The binder, a nanobody, covered a mostly helical patch on a PIN domain-containing protein, where nonpolar side chains lie between acidic residues at one edge and basic residues at the other.

Target sequence: MSESNIQRPTLLFDTTVLSHFARADRLDVLSDLVIAERCGTTEVVKHELRQGTAQYPALADALDLSWLDIIPLESAEALVSFAKWARRMGMGDRNLGEASVFAAAEQCGGTVITDDRDAVRVGRAHGIDVHGTVWLLAGACRNGKLTEVSASTLIDTLRATNMRLPCTGAEFGSFVRAHGLL

Starting nanobody: QVQLVESGGGVVQTGDSLMLSCTVSGHTSDTLFSGWFRQTPRKQREFVAAIFTLVDSAIYGNSVKGRFTVSRDNAKNMVYLRMNSLKPEDTAVYFCAVDVNAADNIYDAGEYSYWGQGTQVTVSS

Folding the sequences together gives this model.
């Protein structure tokens, strides 16, 4: 048995997605939607969630998710990748979690899940497979794990936490059809 | 310009601990790695440790891993190297360094743009 058989994540989550599902009390729903996937994030994202518990205690629920692997960024190559992604996304420190997730995707593959439009644009421009929450929900609908009504309700619940999404719940059906997602 | 000043070097005994400090001043907003290198006579500067300025992630040279710790204090613009379990082979001039852009190879002294003057560490038997 070779250690090279370690499975790699298929989905990598940023801070914003995990934060808003936690604040909406919907982490269990997210878990159910991705039960067949190997999901990961980074220690930088965990750190950002931990810092956010001062304002939103519910973020503590996202810190120890058994279904979410932590992808290490500890080698010099990984840290250089992280630094380059941080620069691509902006000159400040604001996007460290997202930069770390893109660096993780560069190291081990997988689809980055983020709802930051600039991150989507930059990630795709550099060859990373990137999608938002609505894409994830549309996939769940295609696979019979979620009805369109339930997806619409979940979108409105997430938006009530001030999550920025590309559509309202009412718009979900038309949005996903316009973008070829259903 | 970035300016770096090391302090804390000295003469110690085998097994002792020592902490080096580096004051980093000037325009540091573009630096991503702060590192420590050391040099003995007749050798090129050897990588000791580096810390990523955006988060507290550190990389260590194989000869110091487990014994040395790099850290920083952004409020004071300081980078530190705590050296435990010192050995005679740790005797060297220790230099603090920072990059200007993301280094492609953080182990390579040539990737760092700004350097301090160095501080001598001598470890006696």
């Amino acid at each position: 048995m070779s250690e090279s058989n370690i499975q790699r994540p298929t989905l990598l989550f940023d801070t914003t997605v995990l934060s808003h599902f936690a604040r909406a009390d919907r982490l269990d729903v997210l878990s159910d939607l991705v039960i067949a996937e190997r999901c990961g994030t980074t220690e930088v994202v965990k750190h950002e969630l931990r810092q956010g518990t001062a304002q939103y205690p519910a973020l503590a629920d996202a810190l120890d998710l058994s279904w979410l692997d932590i992808i290490p960024l500890e080698s010099a190559e990984a840290l250089v990748s992280f630094a380059k992604w941080a620069r691509r996304m902006g000159m400040g420190d604001r996007n460290l979690g997202e930069a770390s997730v893109f660096a993780a995707a560069e190291q081990c593959g997988g689809t980055v899940i983020t709802d930051d439009r600039d991150a989507v644009r930059v990630g795709r421009a550099h060859g990373i497979d990137v999608h938002g929450t609505v894409w994830l929900l549309a996939g769940a609908c295609r696979n019979g794990k979620l009805t369109e009504v339930s997806a619409s309700t979940l979108i409105d619940t997430l938006r009530a936490t001030n999550m920025r999404l590309p559509c309202t719940g009412a718009e979900f059906g038309s949005f996903v059809r316009a973008h070829g997602l259903l | 310009q970035v300016q770096l000043v090391e302090s804390g070097g000295g003469v110690v005994q085998t097994g002792d601990s020592l902490m080096l400090s580096c004051t980093v001043s000037g325009h540091t907003s573009d630096t991503l790695f702060s590192g420590w290198f050391r040099q003995t006579p007749r050798k090129q500067r050897e990588f000791v440790a580096a810390i990523f300025t955006l988060v507290d992630s550190a990389i260590y040279g194989n000869s110091v891993k487990g014994r040395f710790t790099v850290s920083r204090d952004n409020a004071k613009n300081m980078v530190y190297l705590r050296m435990n379990s010192l050995k005679p082979e740790d005797t060297a001039v220790y230099f603090c360094a920072v990059d200007v852009n993301a280094a492609d190879n953080i182990y390579d002294a040539g990737e760092y743009s700004y350097w301090g003057q160095g501080t001598q560490v001598t470890v006696s038997s």

Numbering runs sequentially along each chain and follows no antibody scheme. At the start, binder L32 and F33 in CDR1 and F52 in CDR2 lay over target L79, V80, F82 and A83. Binder L54, V55, S57 and I59 extended the CDR2 footprint, while in CDR3, I106 and Y107 met target A76 and D104 paired with target K84.

All structures and binding outcomes here were predicted from models, not measured. Each candidate was made from the baseline, the best design up to that point, and compared with it.

## Candidate 1: F33V

Swapping in F33V gave a weaker predicted binder. The CDR1 phenylalanine had rested against target L79 and V80, and with valine the complex could not be modelled reliably. Lost nonpolar bulk may have mattered in this background, but no dependable contacts were available to confirm it. F33 stayed.

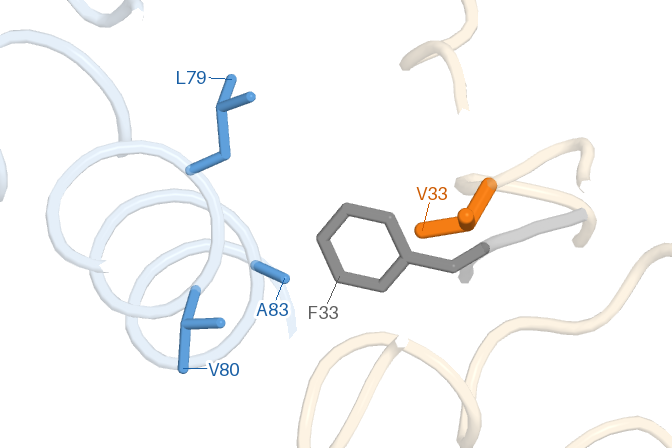
F33V near target L79, V80 and A83, with the old side chain gray, the new one orange and target residues blue. In every panel, a dashed line is a polar contact in that particular model; only those that persist from model to model count as bonds in the text.

## Candidate 2: N101E

N101E in the binder, compared with the baseline, produced much tighter predicted binding. This CDR3 residue only grazed target R87 before and after. Around it, binder L32 gained contact with R87, the V100 backbone hydrogen-bonded to R87, and A102 reached target K84. A negative charge suits this basic edge, but no direct salt bridge explained the gain. N101E was carried forward.

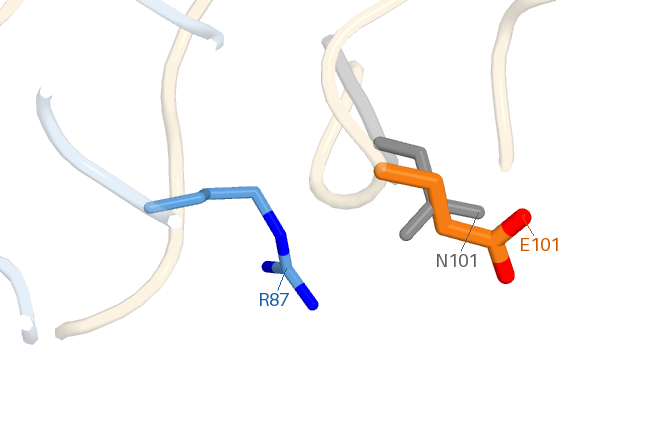
N101E beside target R87.

## Candidate 3: V55I+S57K

In the V55I+S57K variant, predicted recognition of the target was better. In CDR2, isoleucine kept valine's contact with target F82. Lysine kept serine's contact with target L79 and added salt bridges to E43 and E74, as its long, positively tipped chain allows. Both changes joined the baseline, though this candidate could not separate their contributions.

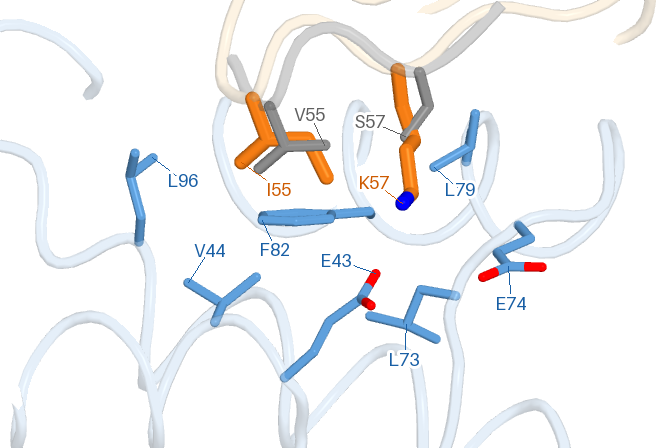
V55I+S57K among target E43, E74, L79 and F82.

## Candidate 4: I106T

Judged against the baseline, I106T greatly diminished predicted binding. The CDR3 isoleucine had lain against target A76, whereas threonine met V80. Binder L32 also lost target M91, and I59 lost L79. The smaller, more polar residue may have shifted how the whole nanobody sat, and I106 was retained.

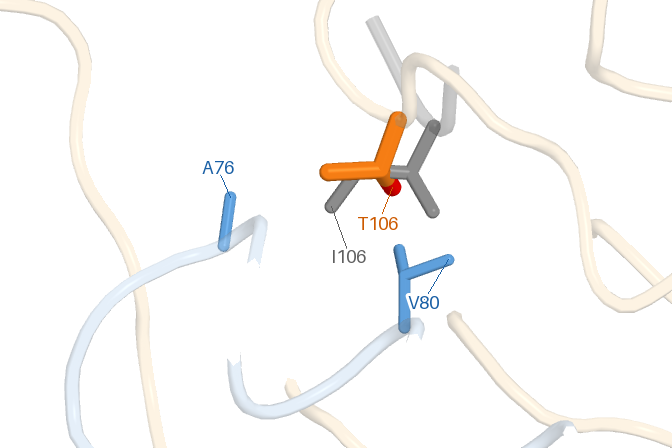
I106T with target A76 and V80.

## Candidate 5: K57L

With K57L swapped in, the binder ended up weaker in the prediction. Leucine still touched target E74 and L79 but could not form lysine's salt bridges to E43 and E74. This suggested that a positive charge helped at the acidic edge, beyond simple packing. K57 remained.

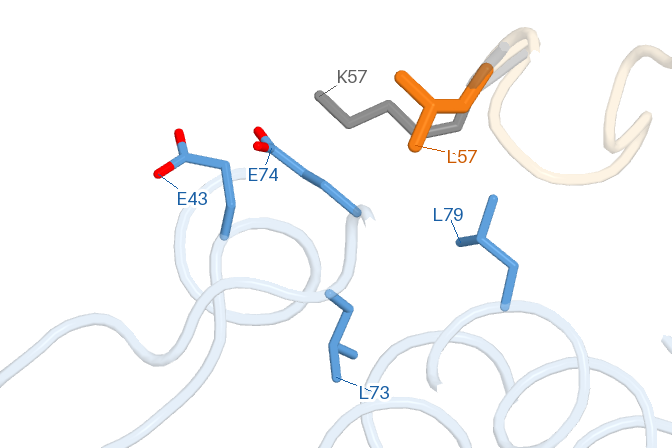
K57L near target E43, L73, E74 and L79.

## Candidate 6: I59F

I59F, compared with the baseline, produced much looser predicted binding. Phenylalanine kept this CDR2 position's contacts with target A76 and L79 and added S75. Elsewhere, binder L32 lost target M91, Y107 lost A76, and the D104 salt bridge to target K84 broke. The ring was probably too bulky to fit without displacing other loops, and it was dropped.

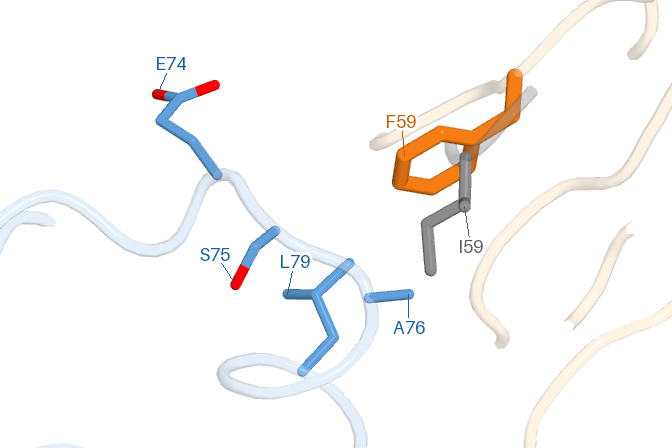
I59F beside target E74, S75, A76 and L79.

## Candidate 7: L54Q

In the L54Q variant, modelled recognition was far poorer. The CDR2 leucine had touched target M91 and L96, while glutamine kept only L96, and binder F33 shifted from target V80 to A83. A polar amide was likely a poor partner for those nonpolar side chains. L54 was kept.

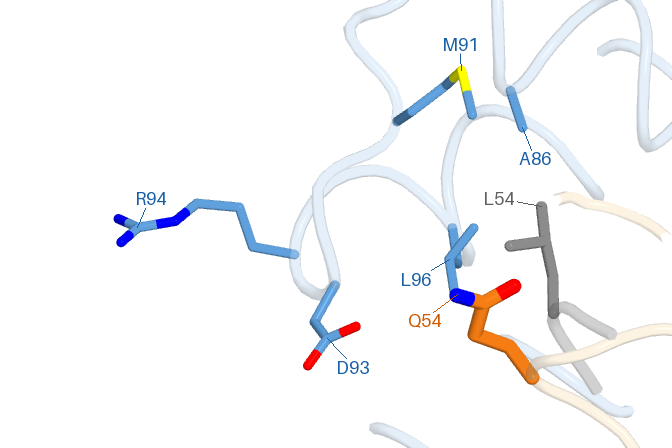
L54Q near target A86, M91 and L96.

## Candidate 8: A103I

Against the baseline, A103I conferred improved predicted binding. Both residues at this CDR3 position merely brushed target V80 and K84. However, binder D99 gained a salt bridge to target R87 and F33 reached A83, while A102 lost K84 and I106 lost A76. The benefit looked indirect, perhaps because the branched side chain reshaped the loop. A103I entered the baseline.

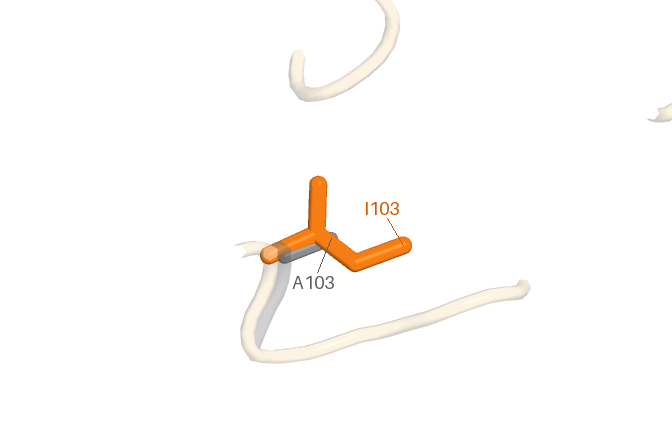
A103I, with no target residue close enough to be drawn.

## Candidate 9: F33Y

Swapping in F33Y left a much weaker predicted binder. Tyrosine kept target V80 and A83 but lost L79, and binder F52 lost target F82, although A102 regained K84. The added hydroxyl may have been hard to accommodate on this nonpolar face. The baseline kept phenylalanine.

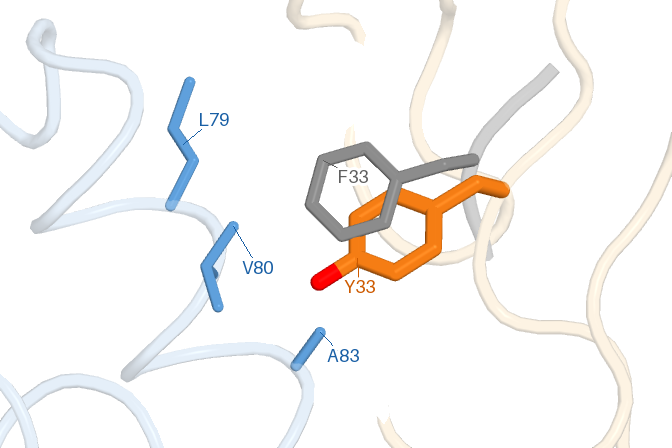
F33Y against target L79, V80 and A83.

## Candidate 10: F52L+K57F

F52L+K57F, set beside the baseline, produced far looser modelled binding. Binder F52 had spanned target L79, F82 and A83, but leucine reached only F82. Phenylalanine at 57 touched target L73 and L79 and gave up the E74 salt bridge. New contacts from binder I55 to target V44 and from I106 to A76 did not compensate. Either change could have been responsible, and neither was kept.

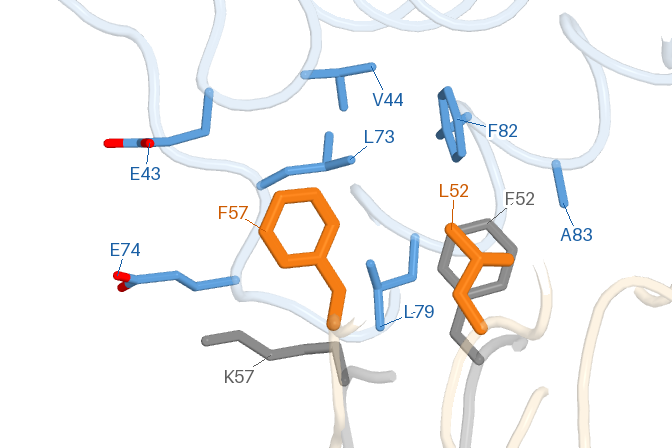
F52L+K57F among target L73, E74, L79, F82 and A83.

## Candidate 11: A102G

In the A102G variant, predicted recognition was intact. The CDR3 alanine had only skimmed target K84 and R87, and glycine stayed marginally near R87. The methyl group apparently contributed little, and the baseline stood.

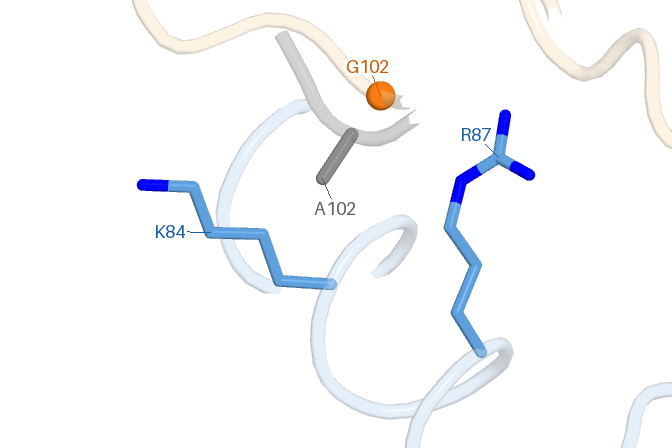
A102G near target K84 and R87.

## Candidate 12: S29Y

Judged against the baseline, S29Y made essentially no difference to predicted binding. Serine and tyrosine alike made only glancing contact with target M91, so this CDR1 position seemed peripheral. Binder A102 and I106 regained target K84 and A76, respectively, without evident benefit. S29Y was not adopted.

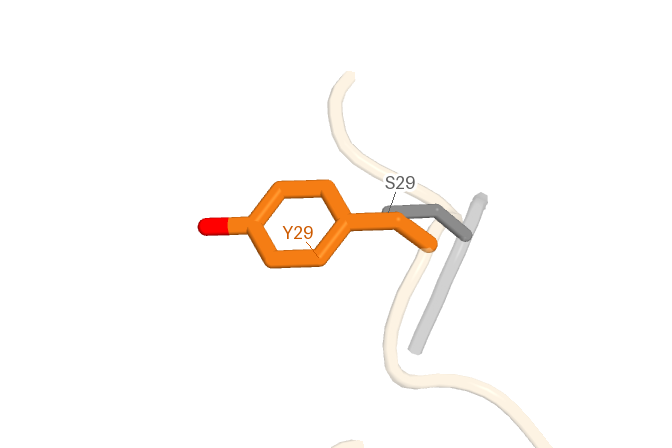
S29Y, with no target residue near enough to be shown.

## Candidate 13: L32T

With L32T swapped in, the binder was predicted to bind much like the baseline. In CDR1, threonine preserved leucine's contacts with target A83 and M91 and replaced packing against R87 with a hydrogen bond. Binder A102 and I106 regained their target contacts, while F33 lost A83 and K57 lost its E74 salt bridge. These trades may have cancelled, and L32 stayed.

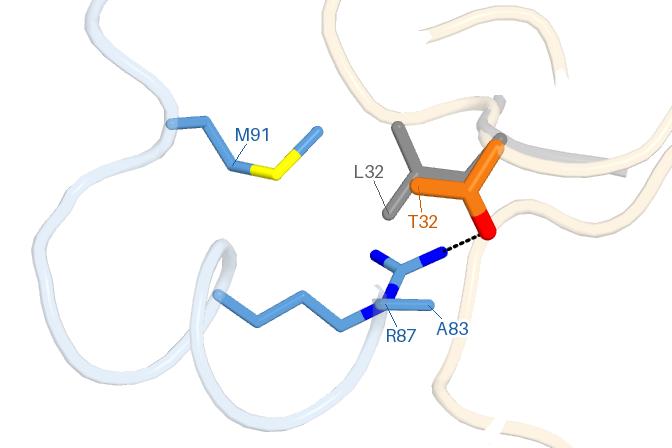
L32T with target A83, R87 and M91.

## Candidate 14: D99G+I106R

D99G+I106R, compared with the baseline, produced much looser predicted binding. Binder D99 had paired with target R87, and I106 had sat at the fringe of A76 and V80. No trustworthy binding arrangement emerged afterwards. Losing the salt bridge or placing a charge by nonpolar residues could each have hurt, and both CDR3 changes were discarded.

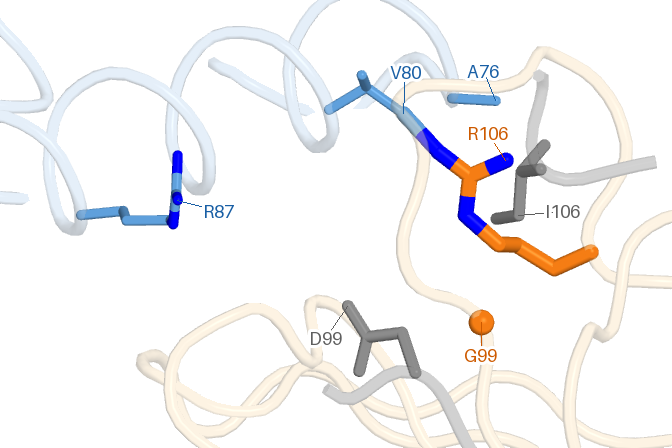
D99G+I106R near target A76, V80 and R87.

## Candidate 15: F33V

In the F33V variant of the current baseline, predicted recognition was about the same. Valine made no consistent target contact where phenylalanine had covered L79, V80 and A83. Binder F52 gained target V80 while losing F82, and I55 reached L79. Unlike the starting design, this background appeared able to cover for the missing ring. F33 remained.

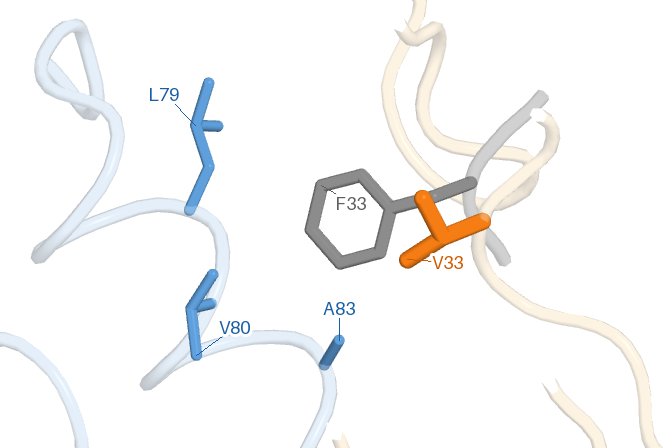
F33V beside target L79, V80 and A83.

## Candidate 16: E101N

Relative to the baseline, the reversion E101N conferred no clear change in predicted binding. Both residues hardly met target R87. The large earlier benefit of glutamate thus depended on the background, possibly because binder D99 now paired with R87. E101 stayed in place.

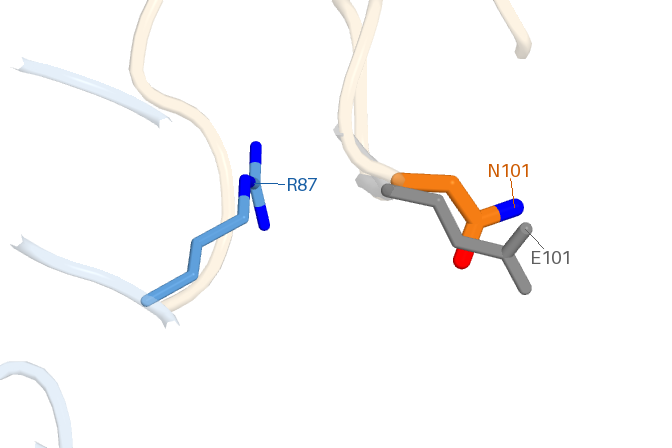
E101N next to target R87.

## Candidate 17: D99Y

Swapping in D99Y made a weaker predicted binder. The salt bridge to target R87 disappeared, and tyrosine found no stable partner. Binder D30 and L32 also lost R87, and F33 lost A83. New backbone hydrogen bonds from binder E101 to R87 and from I103 to K84, plus I103 contact with V80, did not make up for this. Aspartate, apparently the better match for arginine, was retained.

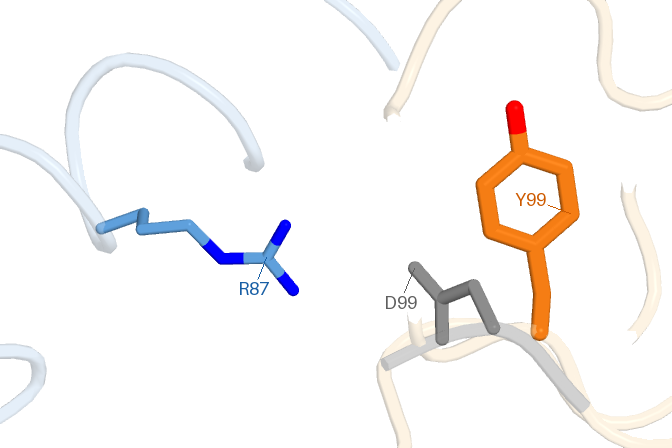
D99Y near target R87.

## Candidate 18: I103Q

I103Q, compared with the baseline, produced looser predicted binding. Isoleucine had only grazed target V80 and K84, and glutamine grazed just V80. Binder A102 gained target A83 and K84, and I106 regained A76, but the F33 contact with A83 and the D99 salt bridge to R87 were lost. Both had arrived with A103I, which supported an indirect role for isoleucine. I103 was kept.

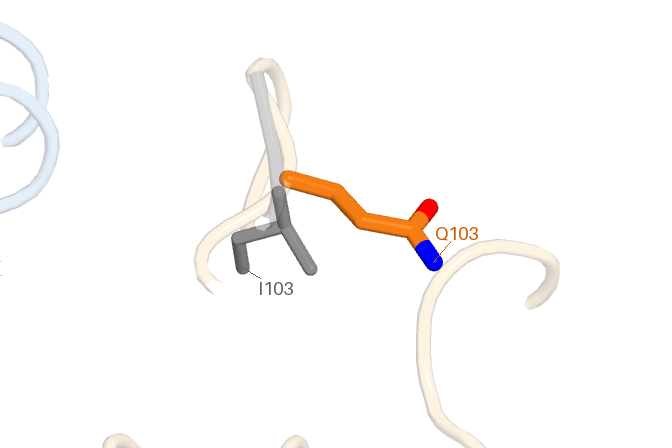
I103Q, with no target residue within drawing range.

## What the target wants

The best design was candidate 8, carrying V55I+S57K+N101E+A103I. It had a confidently modelled interface and far better predicted binding than the start.

Final nanobody: QVQLVESGGGVVQTGDSLMLSCTVSGHTSDTLFSGWFRQTPRKQREFVAAIFTLIDKAIYGNSVKGRFTVSRDNAKNMVYLRMNSLKPEDTAVYFCAVDVEAIDNIYDAGEYSYWGQGTQVTVSS

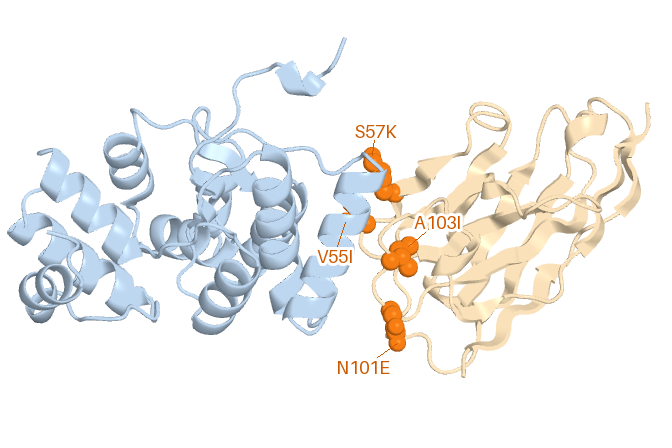
The whole final complex, with the target pale blue, the binder pale orange and side chains that differ from the start as orange spheres.

The predictions favored a nonpolar center with complementary charges at its edges. Binder F33, F52 and I55 covered target L79, V80, F82 and A83, with L54 against L96, and I59 and Y107 against A76. At the edges, they favored lysine at 57 toward target E74 and aspartate at 99 toward R87, while binder D104 paired with K84 but was never varied. Isoleucine was preferred at 103 and 106 despite little direct contact in the final model.

Changes to avoid, on these predictions, were polar replacements at binder 54, 103 and 106, tyrosine at 33 or 99, an aromatic ring at 59, and loss of the charge at 57. Positions 29, 32 and 102 tolerated the changes tried. The value of F33 and E101 depended on the rest of the binder, so both need rechecking in any new background.